# Tuning an antibody Fv against UPF0235 protein A2359_04885

The target is A2359_04885, a small bacterial protein of the UPF0235 family.

Target sequence: MRIYVRVTPRAGKNEVLKISEGEYKVKVTAPPERGRANEKVIELLACHFEVPKSLVKIIAGKTARVKIIDVG

Starting Fv: VH: QVQLQQSGAELVRPGASVTLSCKASGYTFTRLYIHWVKQTPVHGLEWIGTIFPGDGDTAYNQKFKGKAILTAGKSSSTAYMELRSLTSEDSAVYYCTGQLLDLIYWGQGTLVTVSA VL: DVVMTQTPLSLPVSLGDQASISCRSSQSLLDSDGDAQLHWYLQKPGQSPNLLIYKVSNRASGVPDRFSGSGSGTDFTLKISRVEAEDLGVYFCSQLGYTPHTFGGGTKLEIK

This is the structural model for those sequences.
């Protein structure tokens, strides 16, 4: 399934929030530099959806705050 | 389609400050990344910094830290860049850009001329 | 900082010619997924830059298929198969994979 994710890096805590069907907010403590925030986003979504990390792929917006991500 | 309308040309004296604006339309402003870019004949295009209006978070090119201050007004869908302590080196065309996923949209640019 | 080096600086052409513009980065732009955040822009005379190609090879909306991008790692190429008058202007590459974001110095496409 394909979801839109709004990412907040350097947040006070790591958190996944469902906003609506197919739309999530993800907070990560990691900084945005060189894929560190993206790695944590993948990790948190994998945990949230109970899938392996390899099934969570950022398909668009790797350098943007709003991303399109495939899960499964 | 994302559109960015920038404020008009500025003629300013050395030592002053100026604030440039960039009004976004055609998409939810708080979901765009807004970048600022300087263009001069000598240095070409230089990235100044970035603001995410959704939370006000900023990142700056170290070269422009202390020179440029980026802010955003969510209710007005407008990003702002203040340029401080102007010198002739600050004379340039300044662009805002809007980033949506992998796509980049450019404003029309604002000419700043610093002249005694 | 990642230095983006474009060649040539000036590219005189006749209409209908093929044109090729090179962009090299001082570090690999390749990420672990095989993507590179390398974009191309055209700045026509008197205008702002406009996105032509994003992520090496993807044409932006409305960009004709005579424009193609290729490359990987540190070496990237923009090709124009048949130059038209509307293609004249300055071409820039940029990278967004590293902070600060950096641009190439530009390649001016002009009539012989």
């Amino acid at each position: 399934m394909r979801i839109y994710v709004r990412v907040t890096p350097r947040a006070g805590k790591n958190e996944v929030l469902k906003i609506s069907e197919g739309e999530y907010k993800v907070k990560v403590t990691a900084p945005p530099e060189r894929g560190r925030a993206n790695e944590k986003v993948i990790e948190l979504l994998a945990c949230h959806f109970e899938v392996p990390k390899s099934l969570v792929k950022i398909i668009a917006g790797k350098t943007a705050r709003v991303k399109i991500i495939d899960v499964g | 389609q994302v559109q960015l309308q920038q404020s008009g040309a500025e003629l300013v004296r050395p030592g002053a400050s100026v604030t440039l604006s960039c009004k976004a339309s055609g998409y939810t402003f708080t979901r765009l990344y807004i970048h600022w870019v300087k263009q001069t004949p000598v240095h070409g295009l230089e990235w100044i910094g970035t603001i995410f209006p959704g939370d006000g978070d900023t990142a700056y090119n170290q070269k422009f830290k202390g020179k440029a201050i980026l802010t955003a007004g969510k209710s007005s869908s407008t990003a702002y860049m203040e340029l401080r302590s102007l010198t002739s080196e600050d004379s340039a065309v300044y662009y805002c850009t809007g980033q949506l996923l992998d796509l980049i949209y450019w404003g029309q640019g604002t000419l700043v001329t610093v002249s005694a | 900082d990642v230095v983006m080096t474009q060649t040539p600086l000036s590219l005189p052409v006749s209409l209908g010619d093929q044109a090729s513009i090179s962009c090299r980065s001082s570090q690999s732009l390749l990420d672990s997924d095989g993507d590179a955040q390398l974009h191309w822009y055209l700045q026509k005379p008197g205008q702002s830059p406009n996105l032509l190609i994003y992520k090496v090879s993807n044409r932006a909306s409305g960009v004709p298929d005579r424009f193609s991008g290729s490359g990987s790692g540190t070496d990237f190429t923009l090709k124009i198969s048949r130059v038209e008058a509307e293609d004249l202007g300055v071409y820039f590459c940029s990278q967004l994979g590293y902070t600060p974001h950096t641009f190439g110095g530009g390649t001016k496409l002009e009539i012989k």

The site centers on the target's loop from Gly61 to Arg65, the strands on either side of it, and a strand carrying Tyr4 and Arg6. Binder residues are prefixed VH or VL and numbered sequentially along each chain; unprefixed residues are the target's. All structures and binding effects here are predictions, and none has been measured.

At the start, VH Asp55 and VH Asp57 form salt bridges with Arg65, while VL Asp31, VL Asp33 and VL Asp35 surround Lys62. Between these charged patches, CDR-H3 lies along the target's loop.

## Step 1: VH D57E + VL D31S

VH D57E + VL D31S is computed to be strongly unfavorable. The variant cannot be placed reliably on the target, so its contacts are unknown. Glutamate lengthens a side chain that already reached Arg65, and serine removes a charge that paired with Lys62. Either could disturb the fit.

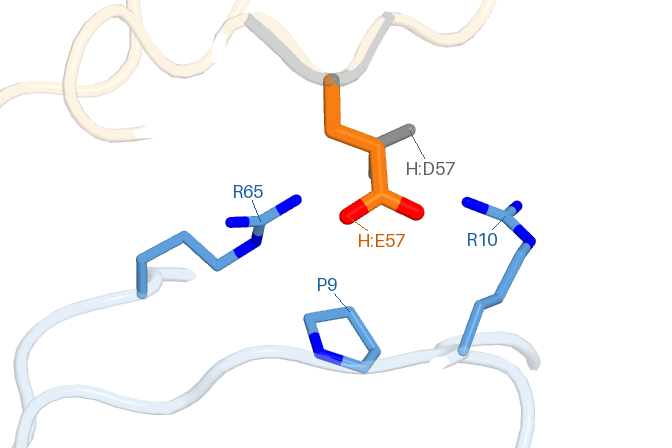
VH D57E near the target's Pro9, Arg10 and Arg65, overlaid on the earlier pose, with the old side chain gray, the new one orange and target residues blue. These views use one predicted model apiece and draw its polar contacts as dashes; a bond that most other predictions lack is treated as absent in the text.

## Step 2: VH Y33F + VL D31S

With VH Y33F + VL D31S, the design ranks far worse than the start, and its pose is uncertain. VH Tyr33 rested against Ala64 and Arg65, and phenylalanine removes only its hydroxyl. Both steps so far take the charge from VL Asp31, which casts suspicion on that loss without isolating it.

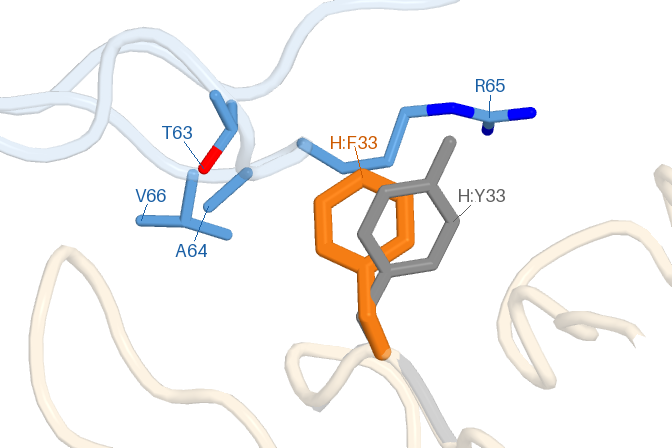
VH Y33F superposed on the earlier pose, beside the target's Thr63, Ala64, Arg65 and Val66.

## Step 3: VH F52L + VH L101A

The modelled interface deteriorates sharply with VH F52L + VH L101A, and no dependable pose emerges. VH Phe52 lay against Arg6 and Arg65, while VH Leu101 nestled among Ala60, Gly61, Lys67 and Ile68. Shrinking both probably gives up too much buried surface.

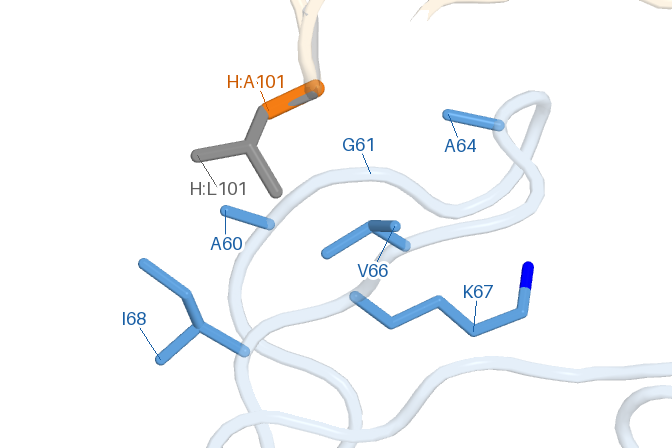
VH L101A overlaid on the earlier pose, among the target's Ala60, Gly61, Ala64, Val66, Lys67 and Ile68.

## Step 4: VH Y33D + VL Y98F

VH Y33D + VL Y98F is computed to be strongly favorable and becomes the best design so far. Like the tyrosine, VH Asp33 touches Ala64, but it adds a hydrogen bond to the backbone of Arg65. A short carboxylate is well suited to accepting a bond from a main-chain NH, especially in positively charged surroundings.

VL Phe98, meanwhile, loses the contact its tyrosine made with Arg34. The new hydrogen bond is the more obvious explanation, though the pair is not separated. Both substitutions carry forward.

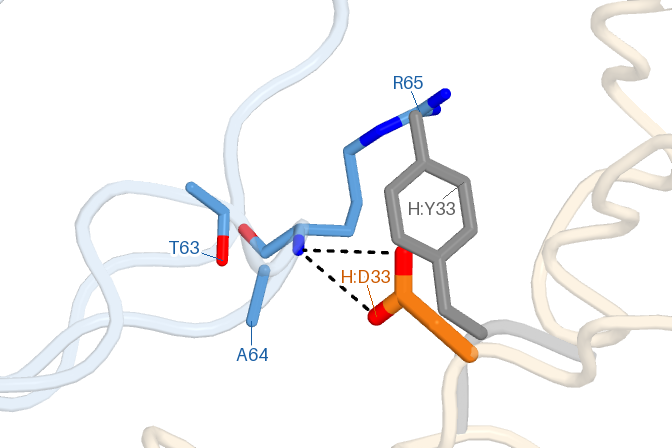
VH Y33D beside the target's Thr63, Ala64 and Arg65.

## Step 5: VL D31F + VL Q37L

VL D31F + VL Q37L ranks far worse than the best design so far. VL Phe31 gives up the salt bridge with Lys62 and leans on Arg34 instead. VL Leu37 still touches Thr63, as the glutamine did, and VL Asp35 gains close contact with Lys62. Apparently these contacts do not make up for putting nonpolar groups beside a lysine and a threonine.

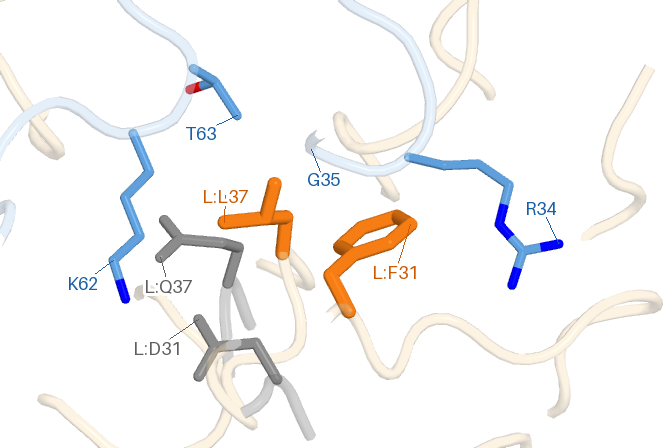
VL Q37L and VL D31F with the target's Arg34, Gly35, Lys62 and Thr63.

## Step 6: VH F52D + VL L96D

Introducing VH F52D + VL L96D is computed to be very unfavorable, leaving the pose unresolved. In the best design so far, VH Phe52 rests on Arg65 and VL Leu96 on Thr63. Acids might seem natural against a basic site, but these replace hydrophobic contacts and may crowd the carboxylates already present.

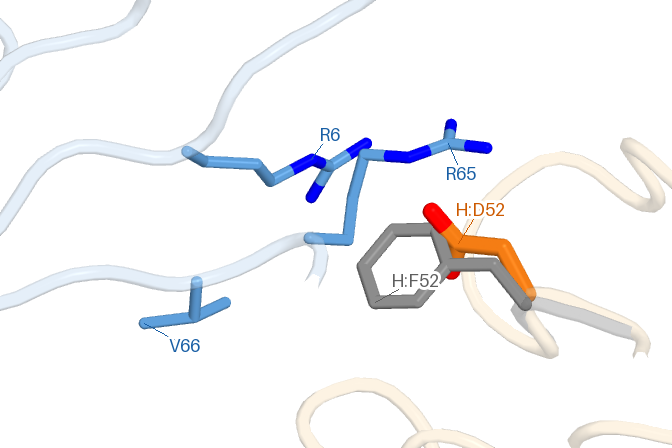
VH F52D superposed on the earlier pose, near the target's Arg6, Arg65 and Val66.

## Step 7: VH Q99Y + VH L101Q

With VH Q99Y + VH L101Q, the modelled interface deteriorates greatly. VH Gln99 hydrogen-bonded to Thr63 and touched Ala64, whereas the tyrosine finds no lasting partner. VH Gln101 keeps the leucine's contacts with Ala60, Gly61 and Ile68, loses Lys67, and bonds to the backbone of Val66. That new bond probably cannot repay both the lost one and the cost of burying an amide in a largely nonpolar patch.

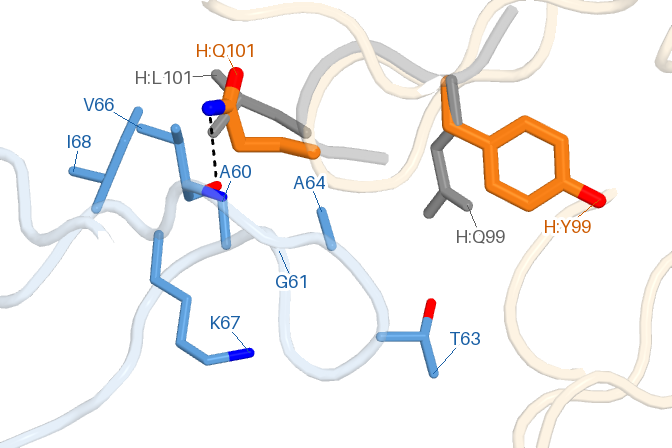
VH L101Q and VH Q99Y with the target's Ala60, Gly61, Thr63, Ala64, Val66, Lys67 and Ile68.

## Step 8: VH R31W + VL N58D

VH R31W + VL N58D ranks better, and both substitutions join the best design so far. VH Arg31 formed a salt bridge with Glu23; the tryptophan instead lies against Tyr4 and Val66. Covering these side chains with a broad ring may be worth more than an ion pair competing with water. VL residue 58 has no persistent target contact before or after, although its new charge could help at a distance.

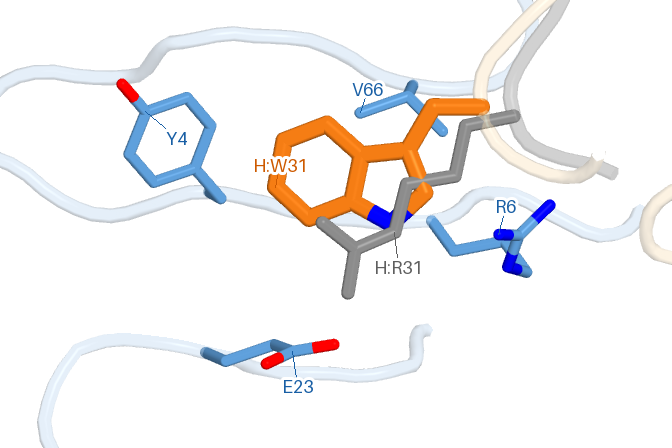
VH R31W among the target's Tyr4, Arg6, Glu23 and Val66.

## Step 9: VH F52E + VH D102R

The pair VH F52E + VH D102R is computed to be highly unfavorable, with no trustworthy pose. The ring against Arg65 is removed again. VH Asp102 sat against Ala60 and hydrogen-bonded to the backbone of Gly61. Arginine cannot accept such a bond through its side chain, and it brings positive charge toward a basic loop.

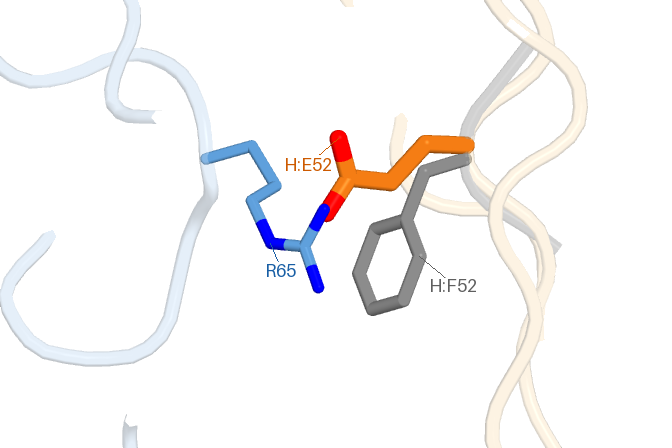
VH F52E overlaid on the earlier pose, next to the target's Arg65.

## Step 10: VH W31F + VL T99D

VH W31F + VL T99D ranks about level with the best design so far, which is retained. The smaller ring keeps Val66 but loses Tyr4, and VH Asp33 loses its close fit against Arg65. VL Thr99 only grazed Glu33, and the aspartate makes no stable contact. The Tyr4 contact may be dispensable, unless the VL substitution offsets its loss.

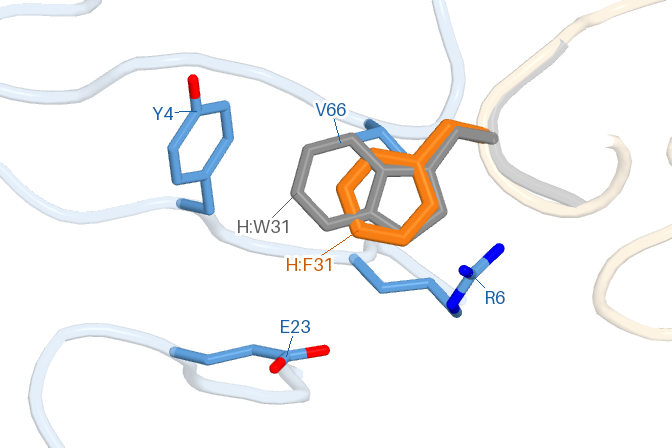
VH W31F with the target's Tyr4, Arg6, Glu23 and Val66.

## Step 11: VH D102P + VL K55N

Under VH D102P + VL K55N, the modelled interface deteriorates severely and the placement becomes unreliable. Proline removes the carboxylate facing Gly61 and restricts the CDR-H3 backbone. Since VL Lys55 merely brushed Ile59, the proline is the likelier cause.

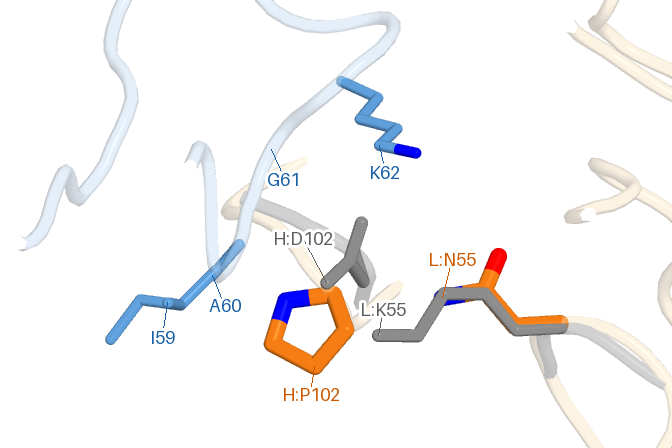
VH D102P and VL K55N superposed on the earlier pose, near the target's Ile59, Ala60, Gly61 and Lys62.

## Step 12: VH F52Y + VH D102Y

VH F52Y + VH D102Y ranks much worse. VH Tyr52 still rests on Arg65, and VH Tyr102 still meets Ala60, but the hydrogen bond to Gly61 disappears. That loss is the clearest change, although the added hydroxyl on VH Tyr52 could also carry a cost.

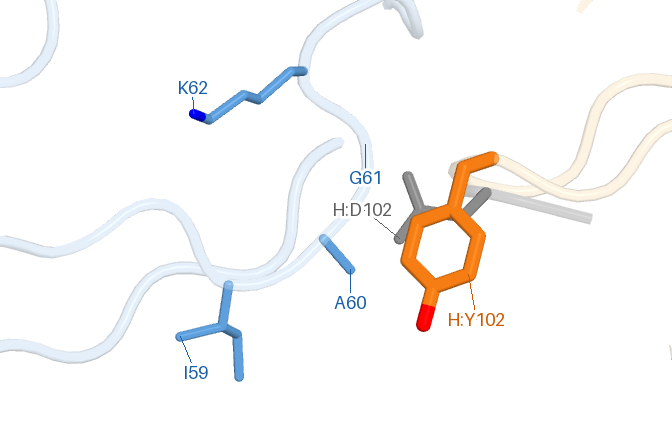
VH D102Y beside the target's Ile59, Ala60, Gly61 and Lys62.

## Step 13: VH D33E + VH D55H

VH D33E + VH D55H is computed to be strongly unfavorable, and its pose is undetermined. Both original residues held Arg65, VH Asp33 by the backbone and VH Asp55 through a salt bridge. Glutamate may overshoot the backbone bond, while histidine offers no negative charge.

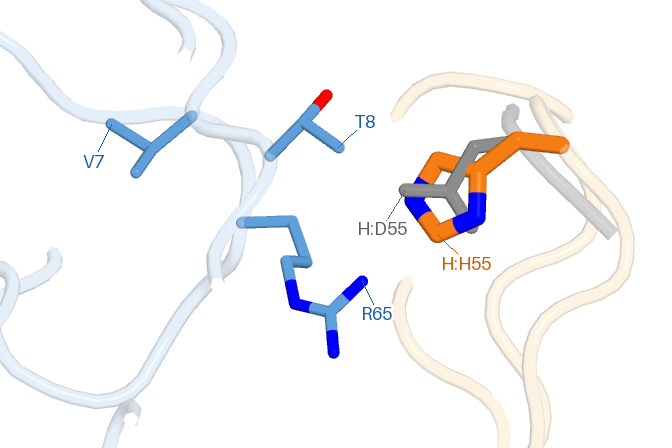
VH D55H overlaid on the earlier pose, near the target's Val7, Thr8 and Arg65.

## Step 14: VH D102M + VL L96N

The modelled interface deteriorates substantially with VH D102M + VL L96N. Methionine only skims Ala60 and Gly61, without the aspartate's backbone bond. VL Asn96 keeps the leucine's contact with Thr63 and adds a hydrogen bond to it, but any benefit appears to be outweighed.

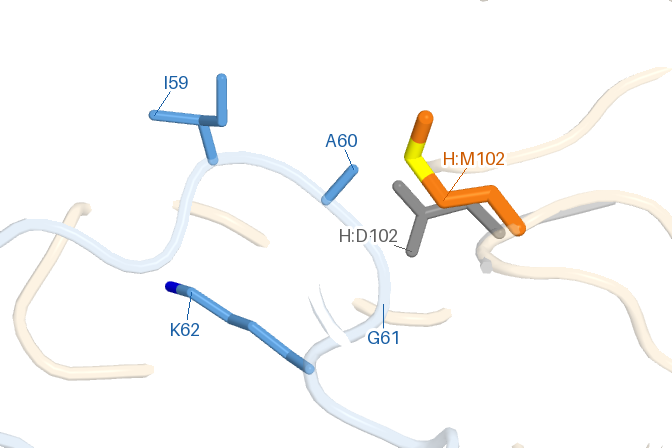
VH D102M with the target's Ile59, Ala60, Gly61 and Lys62.

## Step 15: VH T30W + VH D102Q

VH T30W + VH D102Q ranks far worse. VH residue 30 bonds to Arg6 through its own backbone, so that interaction survives, and the indole adds no contact. VH Gln102 touches Ala60 but misses the Gly61 bond, suggesting that a longer, neutral polar group cannot stand in for aspartate.

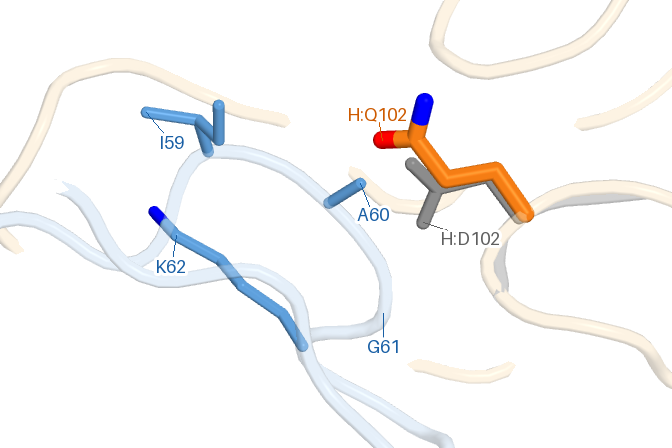
VH D102Q next to the target's Ile59, Ala60, Gly61 and Lys62.

## The final design: VH R31W + VH Y33D + VL N58D + VL Y98F

The best design overall comes from step 8. It ranks far better than the start, and its interface is modelled with confidence.

Final Fv: VH: QVQLQQSGAELVRPGASVTLSCKASGYTFTWLDIHWVKQTPVHGLEWIGTIFPGDGDTAYNQKFKGKAILTAGKSSSTAYMELRSLTSEDSAVYYCTGQLLDLIYWGQGTLVTVSA VL: DVVMTQTPLSLPVSLGDQASISCRSSQSLLDSDGDAQLHWYLQKPGQSPNLLIYKVSDRASGVPDRFSGSGSGTDFTLKISRVEAEDLGVYFCSQLGFTPHTFGGGTKLEIK

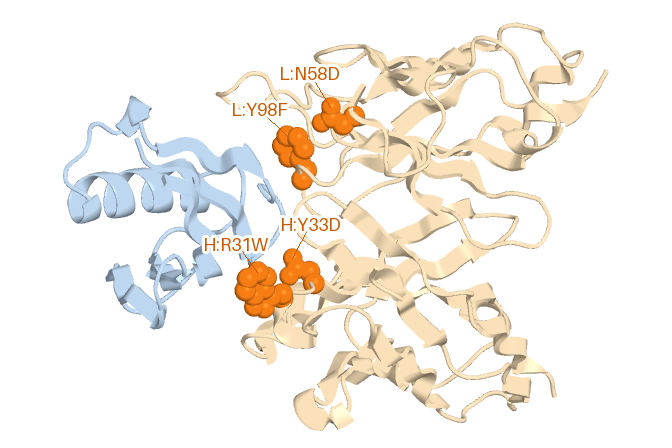
The final complex, with the target pale blue, the binder pale orange and side chains that differ from the start as orange spheres.

## What this target wants

Because substitutions came in pairs, preferences at single positions are inferences. The predictions favor short carboxylates that reach the backbone of the target's loop: VH Asp33 at Arg65 and VH Asp102 at Gly61. They also favor keeping acids around its basic side chains, with VH Asp55 and VH Asp57 at Arg65, and VL Asp31, VL Asp33 and VL Asp35 at Lys62.

Elsewhere, they favor VH Phe52 against Arg65, VH Leu101 between Ala60 and Ile68, and an aromatic ring at VH 31 over Val66, where tryptophan and phenylalanine appear comparable. Thr63 is served by a hydrogen bond from VH Gln99 and by contact with VL Gln37 and VL Leu96.

The predictions argue against lengthening or neutralizing the contacting aspartates, shrinking the central hydrophobic residues, or swapping them for acids simply because the site is basic. Every variant that replaces VH Asp102, VH Phe52 or VL Asp31 ranks far worse, so those are the first residues to preserve.